Side-chain replacements in a minibinder for a DUF7344 domain-containing protein

The target was a DUF7344 domain-containing protein from unclassified Halobacteriales, or possibly one domain of it.

Target sequence: MSSSGESADHSTVPEEVVADLLDSRRRCHLLAQLAASDGEALVEDLVAAVGAAEQNCGPSELDESTLGEVREEVFERHVPKLTATGVVEYDSMLDRLQLETPEVASRAAEELTDSGGNEVSQKQ

Starting design, a 76-residue minibinder: SFRVLMYYALRRLIPMLEDNGIDVEPLIEILNEDLEDIDVDEIFKKVQPYADSEELKQRIKLYKKYFIEILERYRQ

Structure prediction before any mutation:
Amino acid sequence: MSSSGESADHSTVPEEVVADLLDSRRRCHLLAQLAASDGEALVEDLVAAVGAAEQNCGPSELDESTLGEVREEVFERHVPKLTATGVVEYDSMLDRLQLETPEVASRAAEELTDSGGNEVSQKQ
Amino acid sequence: SFRVLMYYALRRLIPMLEDNGIDVEPLIEILNEDLEDIDVDEIFKKVQPYADSEELKQRIKLYKKYFIEILERYRQ
Repeated sequence: MSSSGESADHSTVPEEVVADLLDSRRRCHLLAQLAASDGEALVEDLVAAVGAAEQNCGPSELDESTLGEVREEVFERHVPKLTATGVVEYDSMLDRLQLETPEVASRAAEELTDSGGNEVSQKQ
Repeated sequence: SFRVLMYYALRRLIPMLEDNGIDVEPLIEILNEDLEDIDVDEIFKKVQPYADSEELKQRIKLYKKYFIEILERYRQ
């Protein structure tokens, strides 16, 4: 059964929670970038990576206004939701995030490539 | 459902508070009250002062923000 999804039903995040977590494109970027960093990263590095991914540029090309906006939203909306649901752990001493449920991050990455405003618009 | 979102987070919060010696009775309101009657600010005023480190205070604050966001969405 290791090849099926039966490994840990207690680790299965309810569909309603997953849907809520994936309901923000920025939160999906955050999860995807965290997964790309082997599941562990400093918040400041993630903020820069998320901003760069959204702007389709290098992190050094981001202006301070954009970084400030992303940082504020990450701390006010995304870190709380990700930690309260156990998908991410936050170490406030090190200002570091650790991914606890890689399957949710995989779905976040798929959301970014499959759906989003592929034709309708990138608004939102 | 919004109650599922809140219950899932409570399953993590309650043991964390108990492991740190904090009375979880104020959180019972979240389990038992209608969503429109829950006052997250009032509940967390009864919990936050007993946190004895900045790290624990920050962890509790994250849960508070989560519950506030959920209830704001419910009420819209």

Every structure and outcome described here came from computation, and none was measured.

The starting design met the target with its first and fourth helices. From helix 1, binder V4, L5 and Y8 lay along the target stretch from V13 to D20, while binder Y8, A9 and R12 covered target A84 to G86. From helix 4, binder L62, Y63 and Y66 rested on the target helix that includes V79 to T85. Binder R12, K65, E69 and R73 formed salt bridges with target E89, E76, K81 and D20, respectively. This design was the first running best, and each step modified the running best of the moment.

1. The first step combined L5M and Y66F. Binder L5 had touched target E16, V17 and D20, and binder Y66 had touched target K81, A84 and T85. Through these replacements, predicted affinity fell sharply, and the starting design stayed. M5 reached only target D20, whereas F66 kept the tyrosine's partners. Either the loss of leucine's branched shape or the missing hydroxyl could have been responsible.

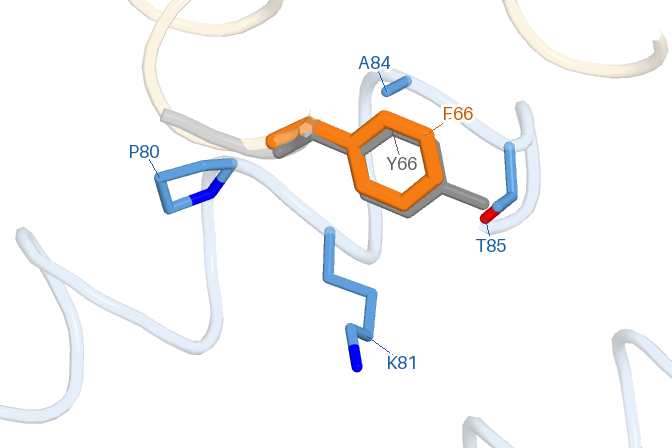
Y66F is shown with target P80, K81, A84 and T85, with the old side chain in gray, the new one in orange and target residues in blue. In every panel, a dashed line is a polar contact in that particular model; only those that persist from model to model count as bonds in the text.

2. Y63E replaced a helix 4 tyrosine that had rested on target A84. The variant was predicted to be strongly affinity-lowering and was set aside. It could not be placed reliably on the target. A carboxylate was probably a poor substitute for a ring beside alanine's methyl group.

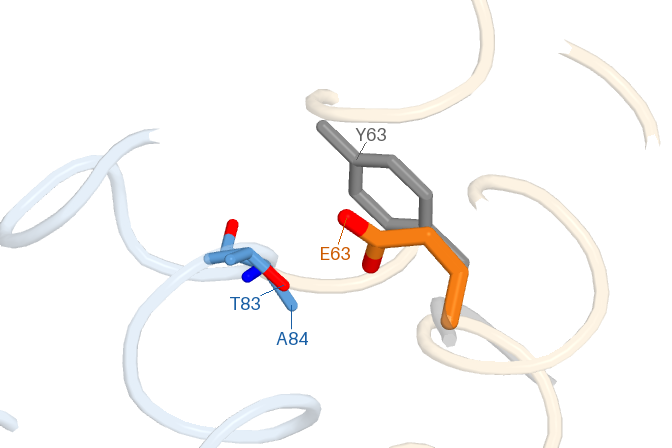
Y63E is laid onto the earlier design's pose, beside target T83 and A84.

3. S1E and Y8F came together. Binder S1 had only grazed target E16, while Y8 had lain against target V13, P14, V17 and T85. With both, the binder was expected to hold the target far less firmly, so neither was kept. No dependable binding position emerged. The hydroxyl may have mattered, or the new glutamate may have repelled target E16.

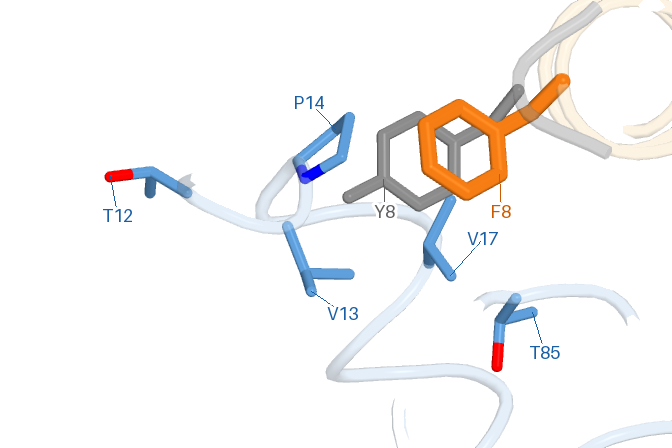
Y8F is shown among target T12, V13, P14, V17 and T85.

4. L5M was next paired with L62R. Binder L5 had contacted target E16, V17 and D20, and L62 had covered target V79, P80 and T83. Computed affinity dropped steeply, leaving the running best unchanged. The complex was too uncertain to assign contacts. Arginine plausibly suited that largely nonpolar patch poorly, though the methionine may have contributed.

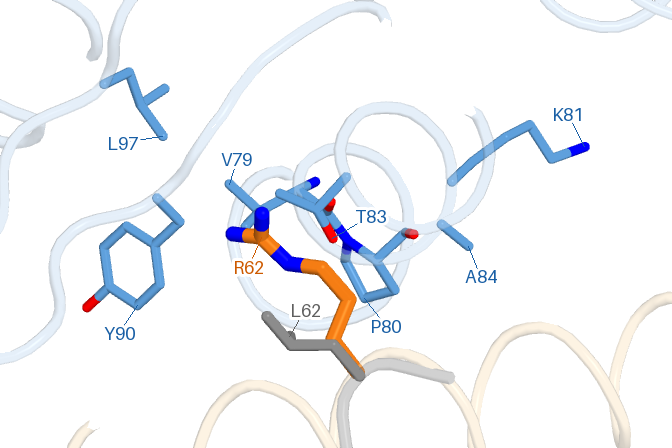
L62R is overlaid on the earlier pose, near target V79, P80, T83 and Y90.

5. S53T altered a binder loop residue with no lasting target contact, and Y66H altered the ring lying on target K81, A84 and T85. The prediction classed this variant as strongly affinity-lowering, and it was dropped. Its placement was unresolved. The histidine was the likelier cause, since it sat at the interface, but this step did not isolate it.

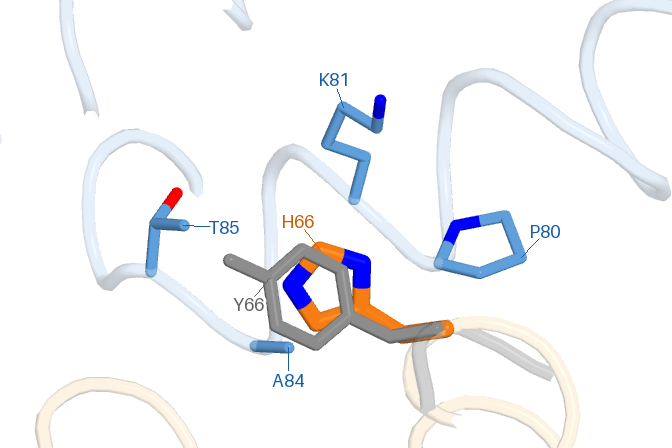
Y66H is laid onto the earlier pose, with target P80, K81, A84 and T85.

6. Y66F was combined with E69Y. Binder Y66 had touched target K81, A84 and T85, and E69 had formed a salt bridge with that same lysine. The modelled binder held the target much less firmly and was not retained. F66 met target P80, K81 and A84, Y69 lay against target R77 and K81, and binder R59 gained a salt bridge with target E89. These gains apparently could not offset losing the original charge pair, the hydroxyl, or both.

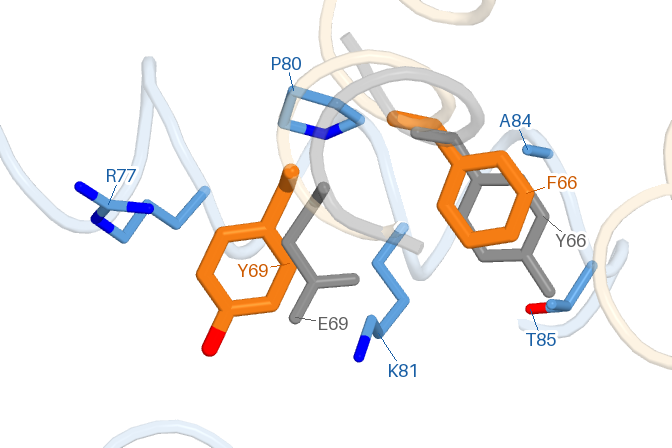
Y66F and E69Y are shown with target R77, P80, K81, A84 and T85.

7. E36A changed a binder loop residue without a steady target partner, and Y63F removed the hydroxyl from the ring on target A84. Through this pair, predicted affinity rose, and the variant became the running best. F63 still touched target A84, A36 made no regular contact, and binder R59 paired with target E89. The ring alone seemed sufficient at position 63, although the gain could not be assigned to either replacement.

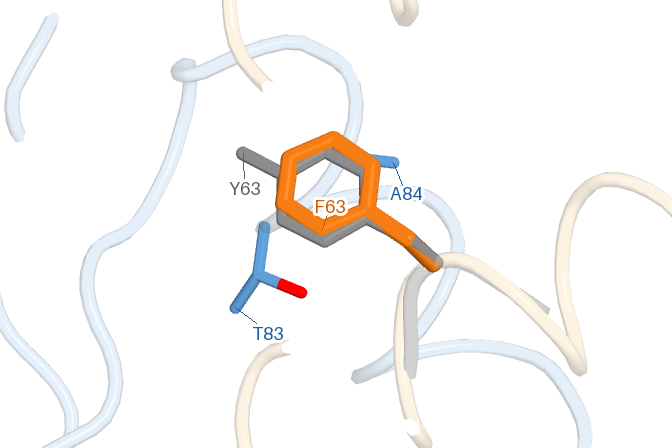
Y63F is shown beside target T83 and A84.

8. Y66H was tried alone, replacing the tyrosine on target K81, A84 and T85. It was computed to be strongly affinity-lowering and was discarded. No reliable arrangement of the complex was found. Here the loss belonged to one replacement, suggesting that histidine's smaller, more polar ring could not reproduce tyrosine's fit.

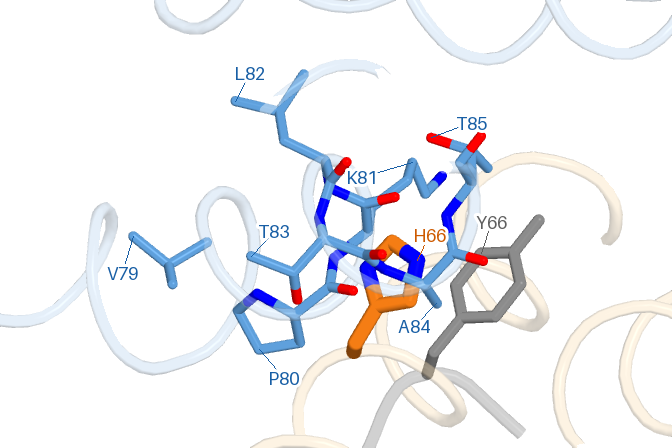
Y66H is overlaid on the earlier pose, along target V79 to T85.

9. Q58M replaced a helix 4 glutamine that had touched target S92. With methionine, the binder was predicted to hold the target more firmly, and the replacement joined the running best. M58 kept target S92 and also reached target Y90. Its flexible, nonpolar side chain probably suited that aromatic neighbour better than an amide had.

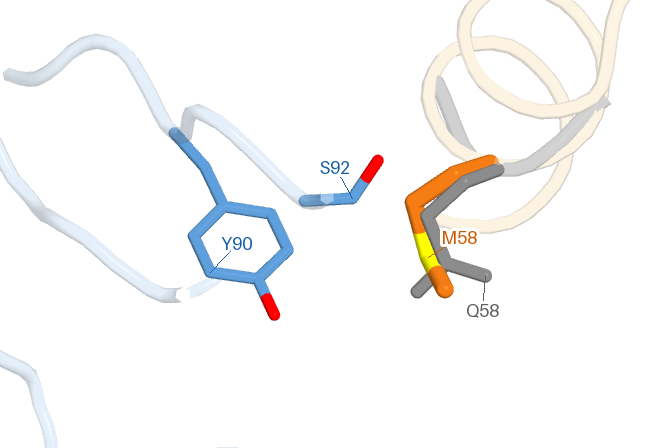
Q58M is shown with target Y90 and S92.

10. K65T and L71A both changed helix 4. Binder K65 had bridged to target E76 and leaned on target P80, while L71 had no consistent target contact. Modelled affinity fell a long way, and both were left behind. T65 kept target P80 but lost the salt bridge. Binder Y8 gained a hydrogen bond to the backbone of target T85, and binder A9 left target A84. The lost charge pair was a plausible cause, though shortening L71 might have disturbed the binder's own fold.

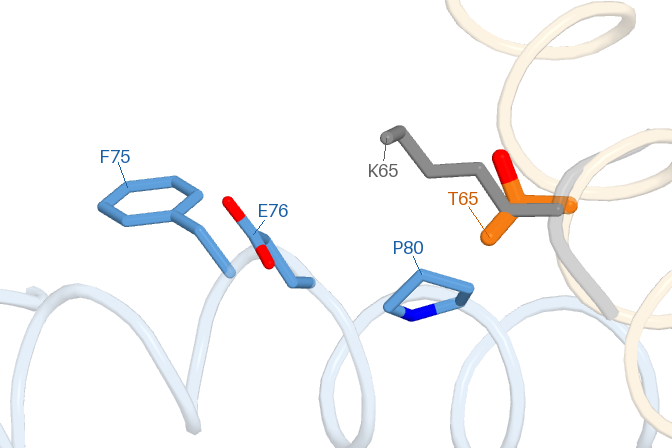
K65T is shown near target F75, E76 and P80.

11. Y66H was tested again, now alongside M58, at the tyrosine that contacted target K81, A84 and T85. The variant was predicted to be strongly affinity-lowering, so the running best stood. Its position on the target was again uncertain. The added contact at binder position 58 apparently could not compensate for losing this tyrosine.

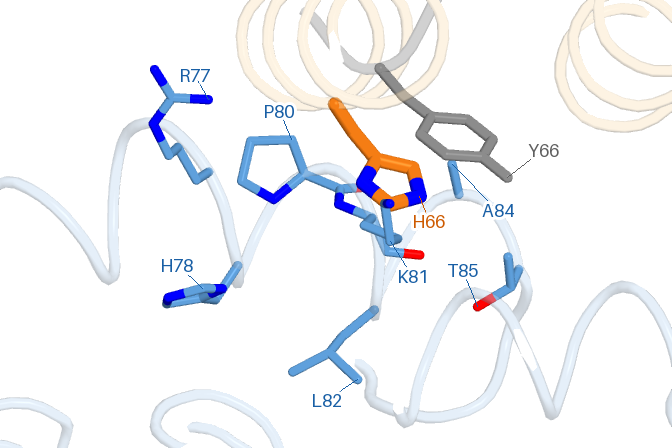
Y66H is laid onto the earlier pose, among target residues including P80, K81, A84 and T85.

12. Y7N replaced a helix 1 residue with no stable target contact, and F63Y restored the tyrosine at the position touching target A84. With these, the binder was expected to hold the target more firmly, and it became the running best. Y63 still met target A84, and N7 found no regular partner. Binder A9 lost target A84, and binder E69 came near the like-charged target D20. These contacts did not explain the improvement.

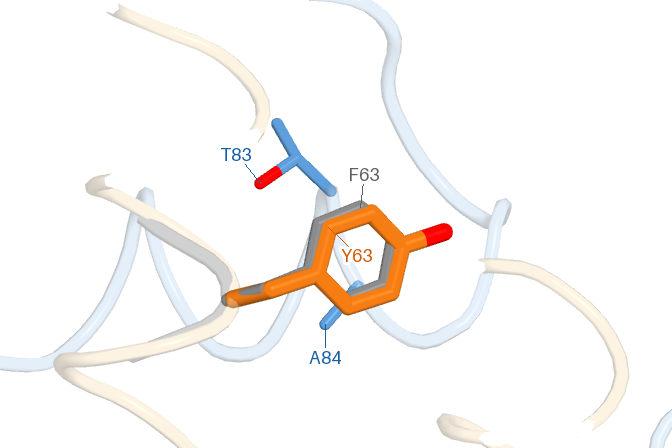
F63Y is shown beside target T83 and A84.

13. R73Q neutralized a binder arginine that had paired with target D20 while sitting near the positive target K81. Predicted affinity held about steady, and the running best kept its arginine. Q73 had no persistent target contact, and binder E69 no longer lay close to target D20. Losing an attraction may have been balanced by relief from like-charge repulsion.

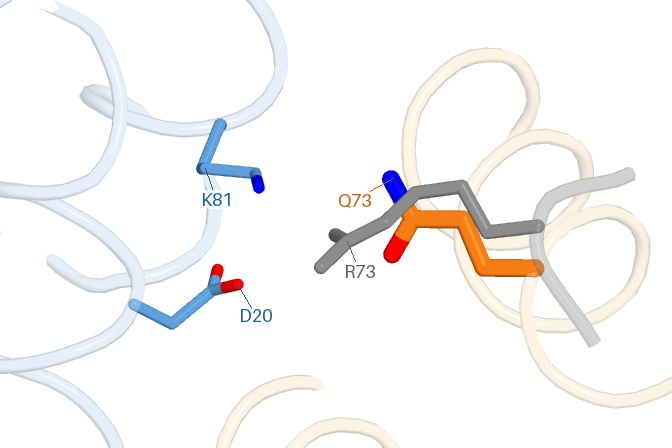
R73Q is shown with target D20 and K81.

14. Y66K and E69M replaced the ring on target P80, K81, A84 and T85 and the glutamate that bridged to target K81 near D20. The computation marked the variant as strongly affinity-lowering, and it was rejected. No trustworthy contacts could be read. Adding a positive charge beside target K81 while removing its negative partner probably made this region unfavorable, as might the loss of the ring.

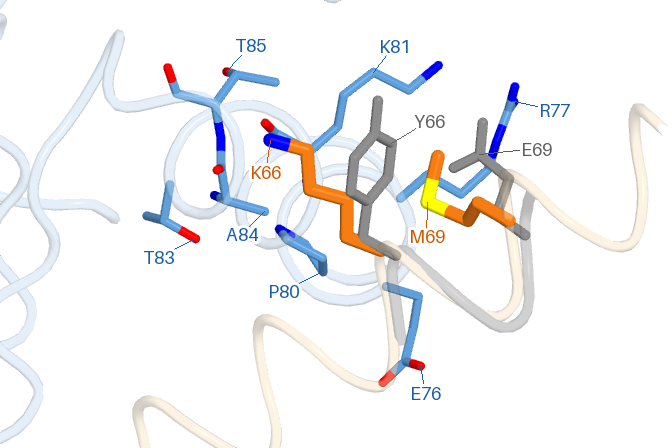
Y66K and E69M are overlaid on the earlier pose, near target R77, P80, K81, A84 and T85.

15. L5Y and Y8P both changed helix 1, where L5 had touched target V17 and D20, and Y8 had touched target V13, P14, V17 and T85. The binder was predicted to hold the target far less firmly, and the pair was abandoned. The variant had no well-defined placement. Proline removed a broad ring and, lacking a backbone amide hydrogen, may have disrupted the helix. The larger residue at position 5 may also have fitted poorly.

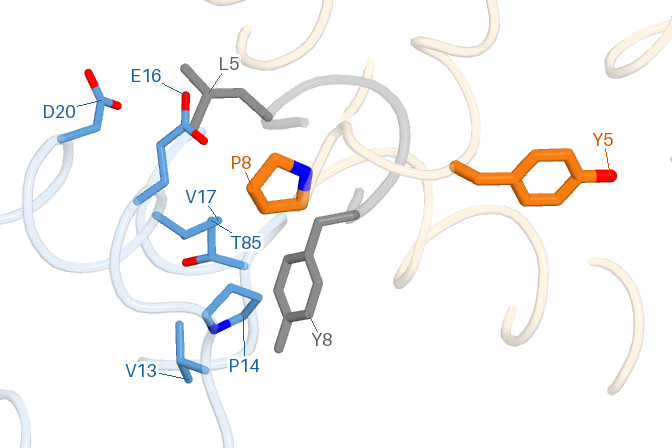
L5Y and Y8P are laid onto the earlier pose, with target V13, P14, E16, V17, D20 and T85.

16. L62K accompanied Y66F. Binder L62 had covered target V79, P80 and T83, and Y66 had covered target P80, K81, A84 and T85. Through these replacements, computed affinity fell steeply, and neither was carried forward. K62 kept the leucine's partners and added target Y90, which binder M58 lost, while F66 lost target P80. Partly burying a charge, displacing the methionine or removing the hydroxyl could each have been costly.

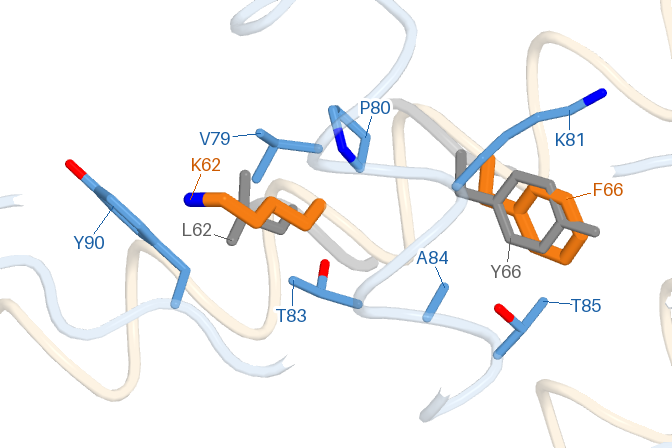
L62K and Y66F are shown with target V79, P80, K81, T83, A84, T85 and Y90.

17. V4Y and K65W introduced aromatic rings where binder V4 had touched target E16 and binder K65 had engaged target E76 and P80. The variant was predicted to be affinity-lowering, and the running best remained. Y4 spread across target P14, E16 and V17, while W65 kept only target P80. Binder L5 regained target E16, binder Y8 lost target V13, and binder E69 was no longer near target D20. The extra packing probably failed to repay the lost salt bridge, though the replacements were not separated.

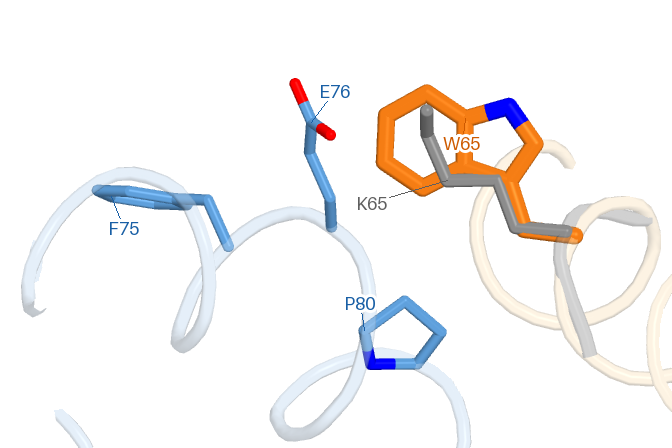
K65W is shown near target F75, E76 and P80.

The overall best was the design from step 12, whose predicted binding was far better than that of the start. It carried Y7N, E36A and Q58M, with position 63 back at tyrosine.

Final design: SFRVLMNYALRRLIPMLEDNGIDVEPLIEILNEDLADIDVDEIFKKVQPYADSEELKMRIKLYKKYFIEILERYRQ

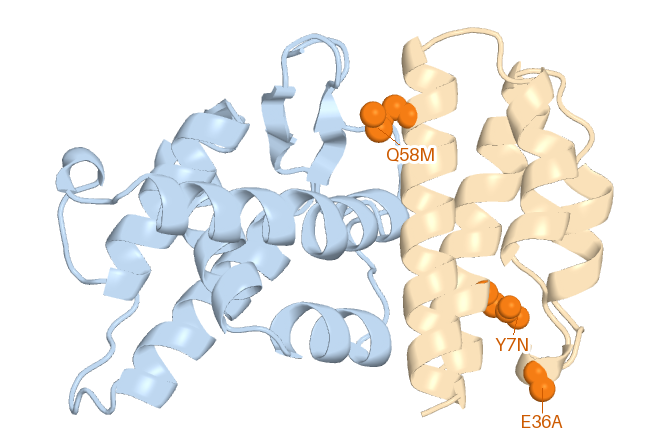
The final complex is shown with the target in pale blue, the binder in pale orange and the side chains that differ from the start as orange spheres.

The predictions favored a binder that laid nonpolar and aromatic side chains across two neighbouring parts of the target. In the confidently modelled final interface, binder V4, L5 and Y8 covered the target stretch from V13 to D20, and binder R12 hydrogen-bonded to the backbone of target A84. Binder L62, Y63 and Y66 covered the target helix from V79 to T85. Methionine at binder position 58 extended this surface to target Y90 and gave the only gain traced to a single replacement.

Among binder positions, the predictions favored tyrosine at 66, where histidine alone was very costly and every pair containing phenylalanine or lysine also fared badly. Position 63 accepted tyrosine or phenylalanine but not glutamate. On the less certain evidence of paired replacements, they favored keeping leucine at 5 and 62, tyrosine at 8, and the salt bridges from K65 and E69 to target E76 and K81, whereas binder R73 could become glutamine with little change. They argued against new charges on the nonpolar face, proline within helix 1, and trading those salt bridges for bulky rings, even when the rings touched more of the target.